The target is a PilT protein domain protein from Clostridia: MSLSGKIAVDANVILSAVIGGKAGRIFREATALEFVTVPAILDEVKKYLPVLAKKKGLSLGLMRSVLDLLPLTIASEETYADFLDQARVQVGNRDPDDVPLLALALSLACPVWSNDDDLKGLAEVKVYTTAELLAKRNTLIG

The starting design is a 63-residue minibinder: MSLSKEQRRELFSMADLFMSLQKRRKKRVKKSNSDVSEKVMKKLDKQFQNFVDDLLELLKKDQ

Predicted complex (target, then binder):
Amino acid sequence: MSLSGKIAVDANVILSAVIGGKAGRIFREATALEFVTVPAILDEVKKYLPVLAKKKGLSLGLMRSVLDLLPLTIASEETYADFLDQARVQVGNRDPDDVPLLALALSLACPVWSNDDDLKGLAEVKVYTTAELLAKRNTLIG
Amino acid sequence: MSLSKEQRRELFSMADLFMSLQKRRKKRVKKSNSDVSEKVMKKLDKQFQNFVDDLLELLKKDQ
Repeated sequence: MSLSGKIAVDANVILSAVIGGKAGRIFREATALEFVTVPAILDEVKKYLPVLAKKKGLSLGLMRSVLDLLPLTIASEETYADFLDQARVQVGNRDPDDVPLLALALSLACPVWSNDDDLKGLAEVKVYTTAELLAKRNTLIG
Repeated sequence: MSLSKEQRRELFSMADLFMSLQKRRKKRVKKSNSDVSEKVMKKLDKQFQNFVDDLLELLKKDQ
């Protein structure tokens, strides 16, 4: 299966990429994918970068440089606003901070890229982990 | 102070990702061939220099 089209990205995979984690391979190699996200996800990443830099003993400056170059398309609220209520129903009693990203995925009819297992139980959205995306790439020749 | 084996691997992976994405973005900007492209190219070159400077500073402390 060829990975193409749009994929909605969660904060945890962006953070993985900016610290040199395996998510970086997907951003580098899956050139047929358009990585989309919402402003709330980017804000979350920016808030956690200093904390993560301290935890990993890595340079905040290097992490910010990587973040700035990631091929992310930031969707406007208008793109997903009509799907916010549907997304809230899907989230139920889970973390309401997941609602905007899920609304984006519903609006674009695209999967979500996240390592959060809680999101994999959703009925209307396909969720891929980094490991799953890497495995799909590895099963294709070239 | 020295970097752990894991930190060195992480830095290498960060640098590999940065270099790959920077090259890709420069290629796309060059194809547009406009005055806006020239300003964006200068920004990308400065960003590259800042990244290299930060990386070299960190590696100097590792020695």

The site on the target is mostly helical. One part runs from Ala17 to Thr31 and includes the positively charged Arg28. The other runs from Lys56 through a loop and a helix to Pro71, and includes the hydrophobic Leu58, Leu62, Val66 and Leu69.

All structures and binding outcomes here are computed predictions, not experimental findings. Each candidate mutates the baseline, the best binder so far.

Q: Binder Asp54, on helix 2, rests against target Leu62. If you try Asp54→Glu, what outcome for binding do you anticipate?

A: A predicted improvement, and this candidate becomes the baseline. Glu54 still touches target Leu62, adds a contact with Gly61 and hydrogen-bonds to Ser59, although binder Leu55 loses its contact with Leu62. The extra methylene probably lets the same acidic group reach the target's loop.

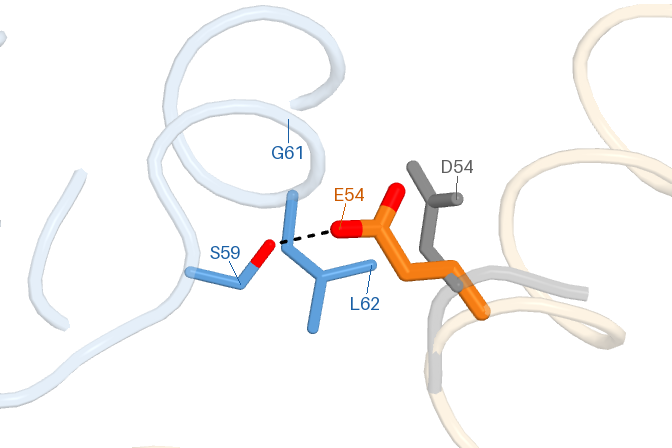
Asp54→Glu, with the old side chain in gray, the new one in orange, and target Ser59, Gly61 and Leu62 in blue. In every panel, a dashed line is a polar contact in that particular model; the description keeps to bonds found in a majority of the models.

Q: Binder Leu17, on helix 1, nestles among target Ala17, Gly24, Arg28 and Val66. Would you estimate that Leu17→Ser improves, impairs or maintains binding?

A: It is predicted to impair binding severely, so the baseline stands. No reliable bound arrangement emerges. A small polar serine presumably cannot fill the largely nonpolar space that leucine occupies.

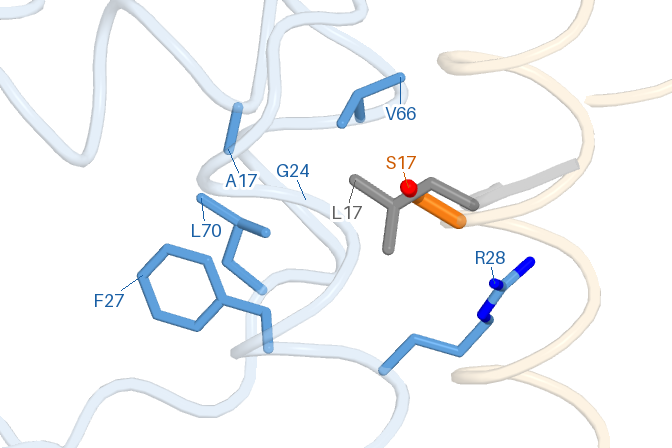
Leu17→Ser, laid onto the baseline pose, near target Ala17, Gly24, Arg28 and Val66.

Q: On binder helix 1, Glu10 forms a salt bridge with target Lys56, Glu10 and Leu11 touch target Leu58, and Ser20 touches target Arg28. Do Glu10→Gln, Leu11→Tyr and Ser20→Thr strengthen the binder's hold?

A: Yes, predicted binding strengthens, and all three enter the baseline. Gln10 trades the salt bridge for a hydrogen bond to the backbone of target Ile19. Tyr11 lies across target Leu58, Ser59 and Leu62 and hydrogen-bonds to the Ser59 backbone, while Thr20 stays against Arg28. Binder Leu55 also regains target Leu62. The new backbone bonds may help, but no single mutation can take the credit.

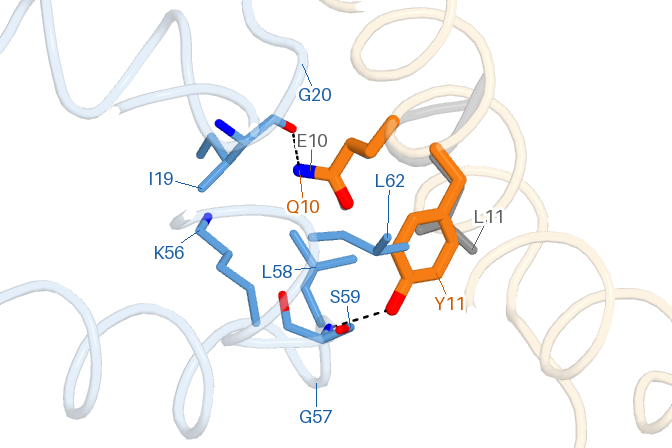
Glu10→Gln and Leu11→Tyr beside target Ile19, Lys56, Leu58, Ser59 and Leu62.

Q: Binder Tyr11 bonds to target Ser59, and binder Gln22 touches target Leu69. On helix 2, binder Leu58 grazes target Ser59 and Leu62, while binder Asp62 has no lasting contact. What do you anticipate from Tyr11→Leu, Gln22→Tyr, Leu58→Ile and Asp62→Ser?

A: Essentially no predicted change, so the baseline stays. Leu11 loses the hydrogen bond, Tyr22 only brushes target Leu69, and Ser62 remains uninvolved, but Ile58 settles against target Leu62. Losses and gains may cancel.

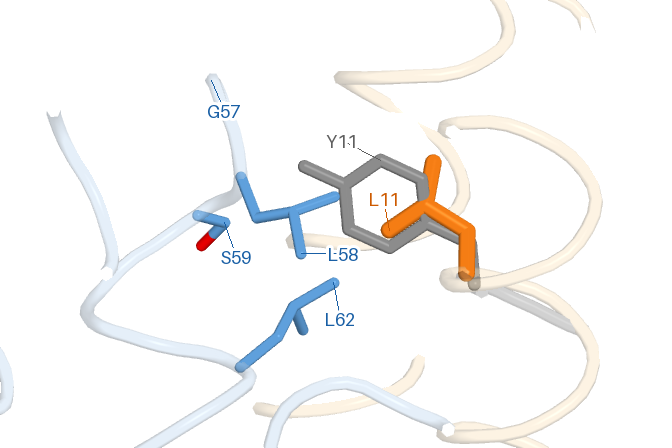
Tyr11→Leu beside target Gly57, Leu58, Ser59 and Leu62.

Q: Binder Gln7 hydrogen-bonds to the backbone of target Lys56 and Gly57, binder Phe18 covers target Ser65, Val66 and Leu69, and binder Gln47 hydrogen-bonds to target Asp68. Do Gln7→Glu, Phe18→Ile and Gln47→Glu improve, impair or maintain binding?

A: They greatly impair predicted binding and are dropped. Glu7 loses the backbone bonds, Ile18 no longer reaches target Ser65, and Glu47 puts a negative charge near target Asp68. Each could contribute: charged glutamate cannot donate hydrogen bonds as glutamine does, isoleucine covers less surface than phenylalanine, and like charges repel.

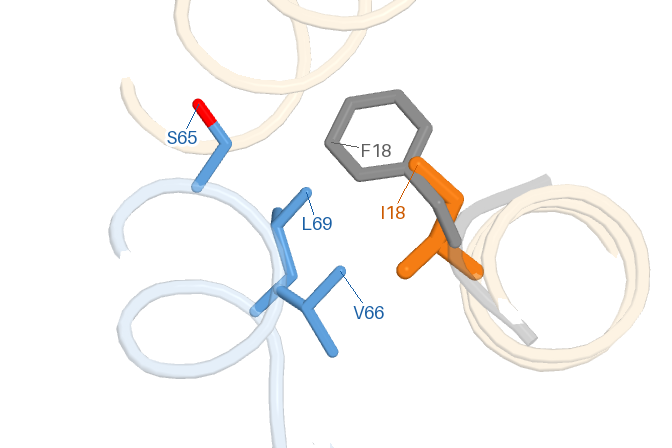
Phe18→Ile beside target Ser65, Val66 and Leu69.

Q: Binder Leu17 sits between target Ala17, Gly24, Arg28 and Val66. Does Leu17→Trp strengthen the hold?

A: No, modelled binding gets weaker, and leucine stays. Trp17 touches target Gly24, Arg25 and Arg28 but misses Ala17 and Val66, and binder Gln10 loses its bond to target Ile19. Taken with the serine result, this suggests that the space needs a hydrophobic side chain of about leucine's size.

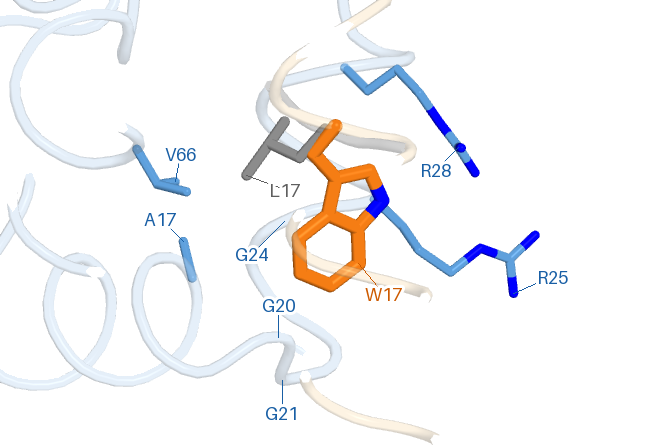
Leu17→Trp among target Ala17, Gly24, Arg25, Arg28 and Val66.

Q: Binder Asp16 forms a salt bridge with target Arg28. Binder Gln22 and Arg25 touch target Leu69, with Arg25 also bonding to its backbone, and binder Phe51 lies on target Leu62 and Ser65. What do you expect from Asp16→Gln, Gln22→Glu, Arg25→Ser and Phe51→Leu?

A: A large predicted decline, leaving the baseline unchanged. Gln16, Glu22 and Ser25 only skim their partners, and Leu51 retains just target Leu62. Losing the salt bridge, the backbone bond and some packing together is a plausible cause, though their shares cannot be separated.

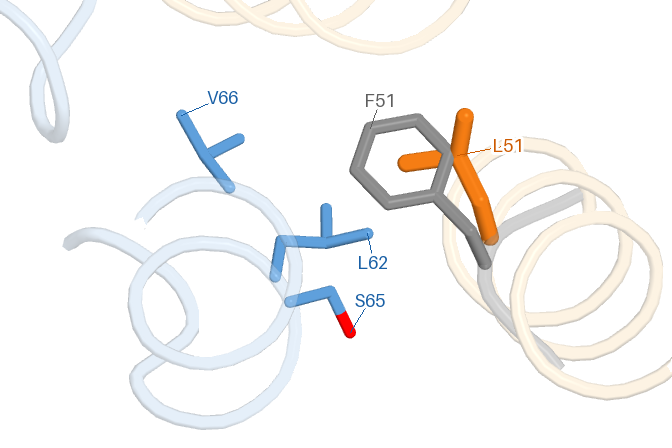
Phe51→Leu beside target Leu62, Ser65 and Val66.

Q: Binder Asp62, near the end of helix 2, makes no persistent target contact. Does Asp62→Gly improve, impair or maintain binding?

A: It is expected to maintain binding, and the baseline stays. Gly62 is equally uninvolved, which probably explains the tolerance, although binder Leu58 now leans on target Leu62.

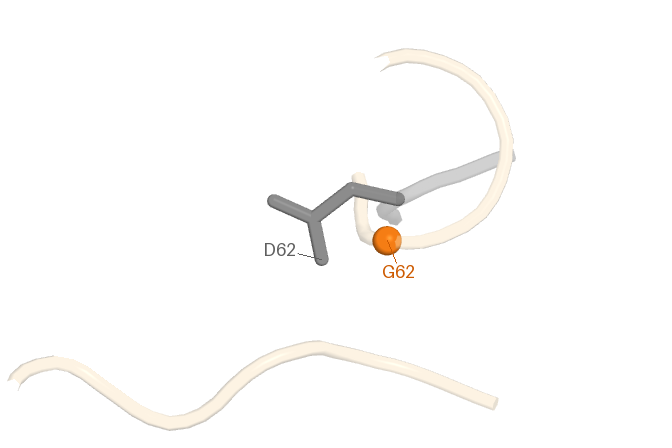
Asp62→Gly, with no target residue close enough to be drawn.

Q: Binder Gln10 and Arg25 bond to the target backbone at Ile19 and Leu69, respectively. Binder Ser13 touches target Gly20, and binder Leu17 fills the space by target Val66. Do Gln10→Val, Ser13→Asn, Leu17→Phe and Arg25→Trp strengthen the hold?

A: No, predicted binding is far weaker, and none is kept. Without a dependable pose, the new contacts are unknown. Removing the side chains that make those backbone bonds while crowding position 17 is a possible explanation.

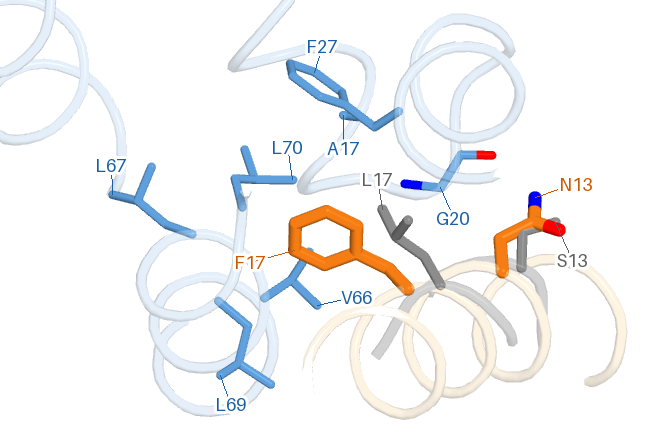
Leu17→Phe and Ser13→Asn, laid onto the baseline pose, near target Ala17, Gly20, Phe27 and Val66.

Q: Binder Phe51, on helix 2, rests on target Leu62 and Ser65. If you try Phe51→Tyr, what do you anticipate?

A: Essentially no change in computed binding, so phenylalanine stays. Tyr51 keeps those contacts and adds target Val66, which binder Met14 loses. The shared aromatic ring probably does the same job with or without the hydroxyl.

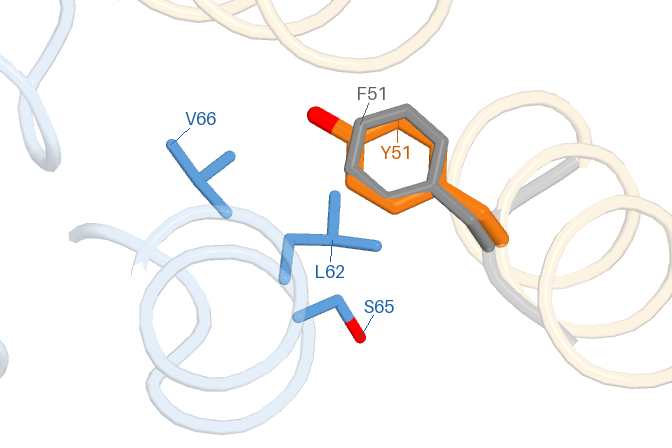
Phe51→Tyr beside target Leu62, Ser65 and Val66.

Q: Binder Gln47, on helix 2, hydrogen-bonds to target Asp68. Would you estimate that Gln47→Met improves, impairs or maintains binding?

A: It maintains predicted binding, and the baseline holds. Met47 gives up the bond and lies against target Leu69. Either the nonpolar contact compensates, or the bond contributes little.

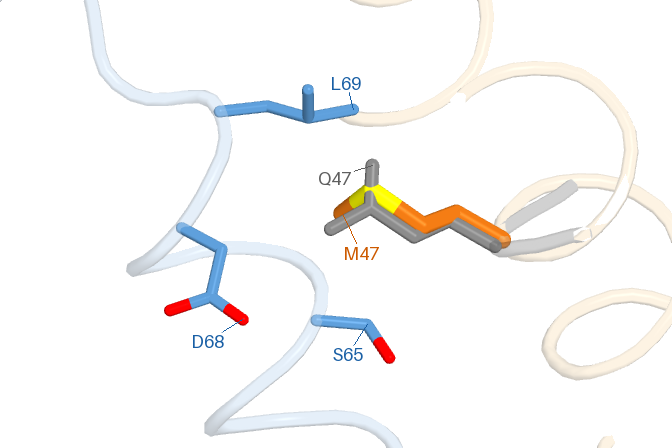
Gln47→Met beside target Ser65, Asp68 and Leu69.

Q: Binder Leu21 touches target Leu69, Leu70 and Pro71, binder Leu58 grazes target Ser59 and Leu62, and binder Met41 and Asp62 lack stable target contacts. Do Leu21→Asn, Met41→Ile, Leu58→Ile and Asp62→Gly strengthen the hold?

A: Yes, modelled binding strengthens, and all four join the baseline. Asn21 keeps only target Leu69, Ile58 presses on target Leu62, and Ile41 and Gly62 remain uninvolved. Binder Leu17 gains target Leu70, and binder Phe51 gains target Val66. Closer packing overall may be responsible, but the contacts do not single out a mutation.

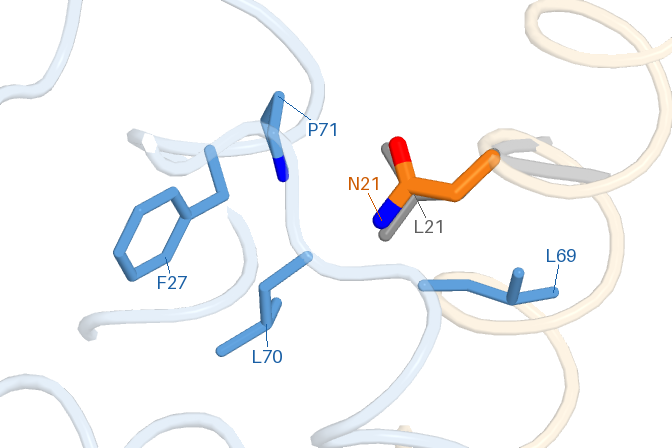
Leu21→Asn beside target Phe27, Leu69, Leu70 and Pro71.

Q: Binder Tyr11 and Arg25 bond to the target backbone at Ser59 and Leu69, respectively. Binder Leu55 touches target Leu62, and binder Lys42 has no regular target partner. What do you expect from Tyr11→Leu, Arg25→Glu, Lys42→Arg and Leu55→His?

A: A steep predicted decline, so all are discarded. The binder cannot be placed with confidence. Since Leu11 is tolerated in an earlier combination, the charge reversal at 25 and the polar histidine beside target Leu62 are likelier suspects, though neither is tested alone.

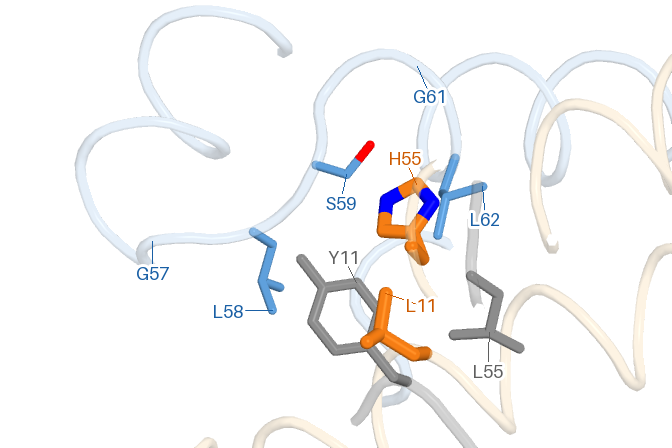
Tyr11→Leu and Leu55→His, laid onto the baseline pose, near target Leu58, Ser59, Gly61 and Leu62.

Q: Along binder helix 1, Tyr11 lies over target Leu58, Ser59 and Leu62, Leu17 sits by target Val66 and Leu70, Gln22 touches target Leu69, and Arg24 bonds to the backbone of target Arg28. Do Tyr11→Phe, Leu17→Gln, Gln22→Met and Arg24→Trp improve, impair or maintain binding?

A: They sharply impair computed binding, and the baseline stands. The binder adopts a different pose, with Phe11 brushing target Leu69, Gln17 brushing target Arg28, and Met22 and Trp24 finding no consistent partner. A polar residue at 17 may be to blame, as with serine, but the lost backbone bonds could also matter.

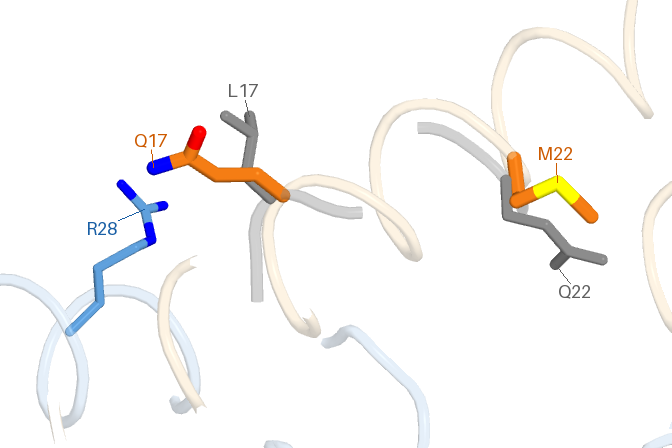
Leu17→Gln and Gln22→Met with target Arg28, the old binder laid onto the new pose.

Q: Binder Thr20, on helix 1, leans on target Arg28. Does Thr20→Ile strengthen the hold?

A: No, predicted binding stays roughly where it is, and threonine remains. Ile20 touches target Arg28 just as serine and threonine do, suggesting that this contact needs no hydroxyl.

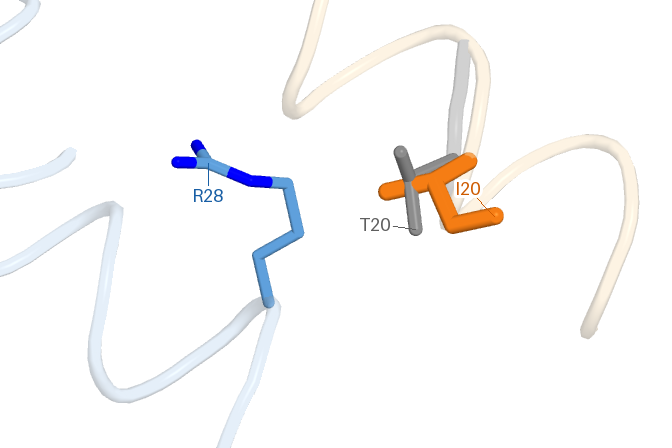
Thr20→Ile beside target Arg28.

Q: Binder Gln7, early in helix 1, bonds to the backbone of target Lys56 and Gly57 and touches target Leu58. If you try Gln7→Asn, what do you anticipate?

A: A large predicted decline, so glutamine stays. No trustworthy pose is found. Asparagine carries the same amide on a chain one methylene shorter, so it probably falls short of the loop's backbone.

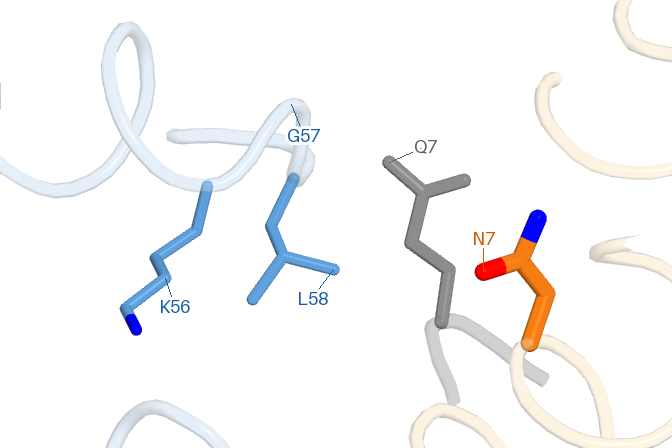
Gln7→Asn, laid onto the baseline pose, near target Lys56, Gly57 and Leu58.

The best design overall is the last baseline: MSLSKEQRRQYFSMADLFMTNQKRRKKRVKKSNSDVSEKVIKKLDKQFQNFVDELLEILKKGQ

It carries Glu10→Gln, Leu11→Tyr, Ser20→Thr, Leu21→Asn, Met41→Ile, Asp54→Glu, Leu58→Ile and Asp62→Gly. It is predicted to bind far better than the starting design, with a confidently modelled interface.

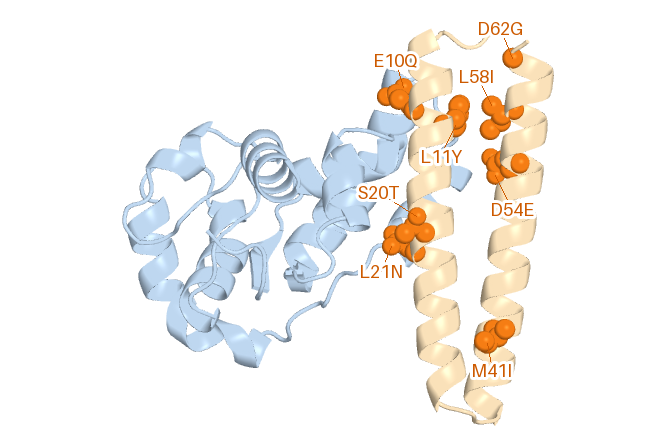
The final complex, with the target in pale blue, the binder in pale orange, and side chains that differ from the start as orange spheres.

Against this target, the predictions favor a hydrophobic center flanked by hydrogen bonds to the target's backbone. Binder Met14, Leu17 and Phe18 surround target Val66, while binder Phe51, Leu55 and Ile58 cover target Leu62. The clearest preferences come from single mutations in the binder: leucine over serine or tryptophan at 17, and the longer reach of glutamine at 7 and glutamate at 54. Binder Gln10, Tyr11, Arg24 and Arg25 supply further backbone bonds, though their value is inferred only from combinations.

The predictions leave room in the binder for isoleucine at 20, methionine at 47, tyrosine at 51 and glycine at 62. They disfavor polar or oversized side chains at 17 and a shorter amide at 7. With less certainty, they also disfavor replacing binder Arg25 or placing a negative charge beside target Asp68.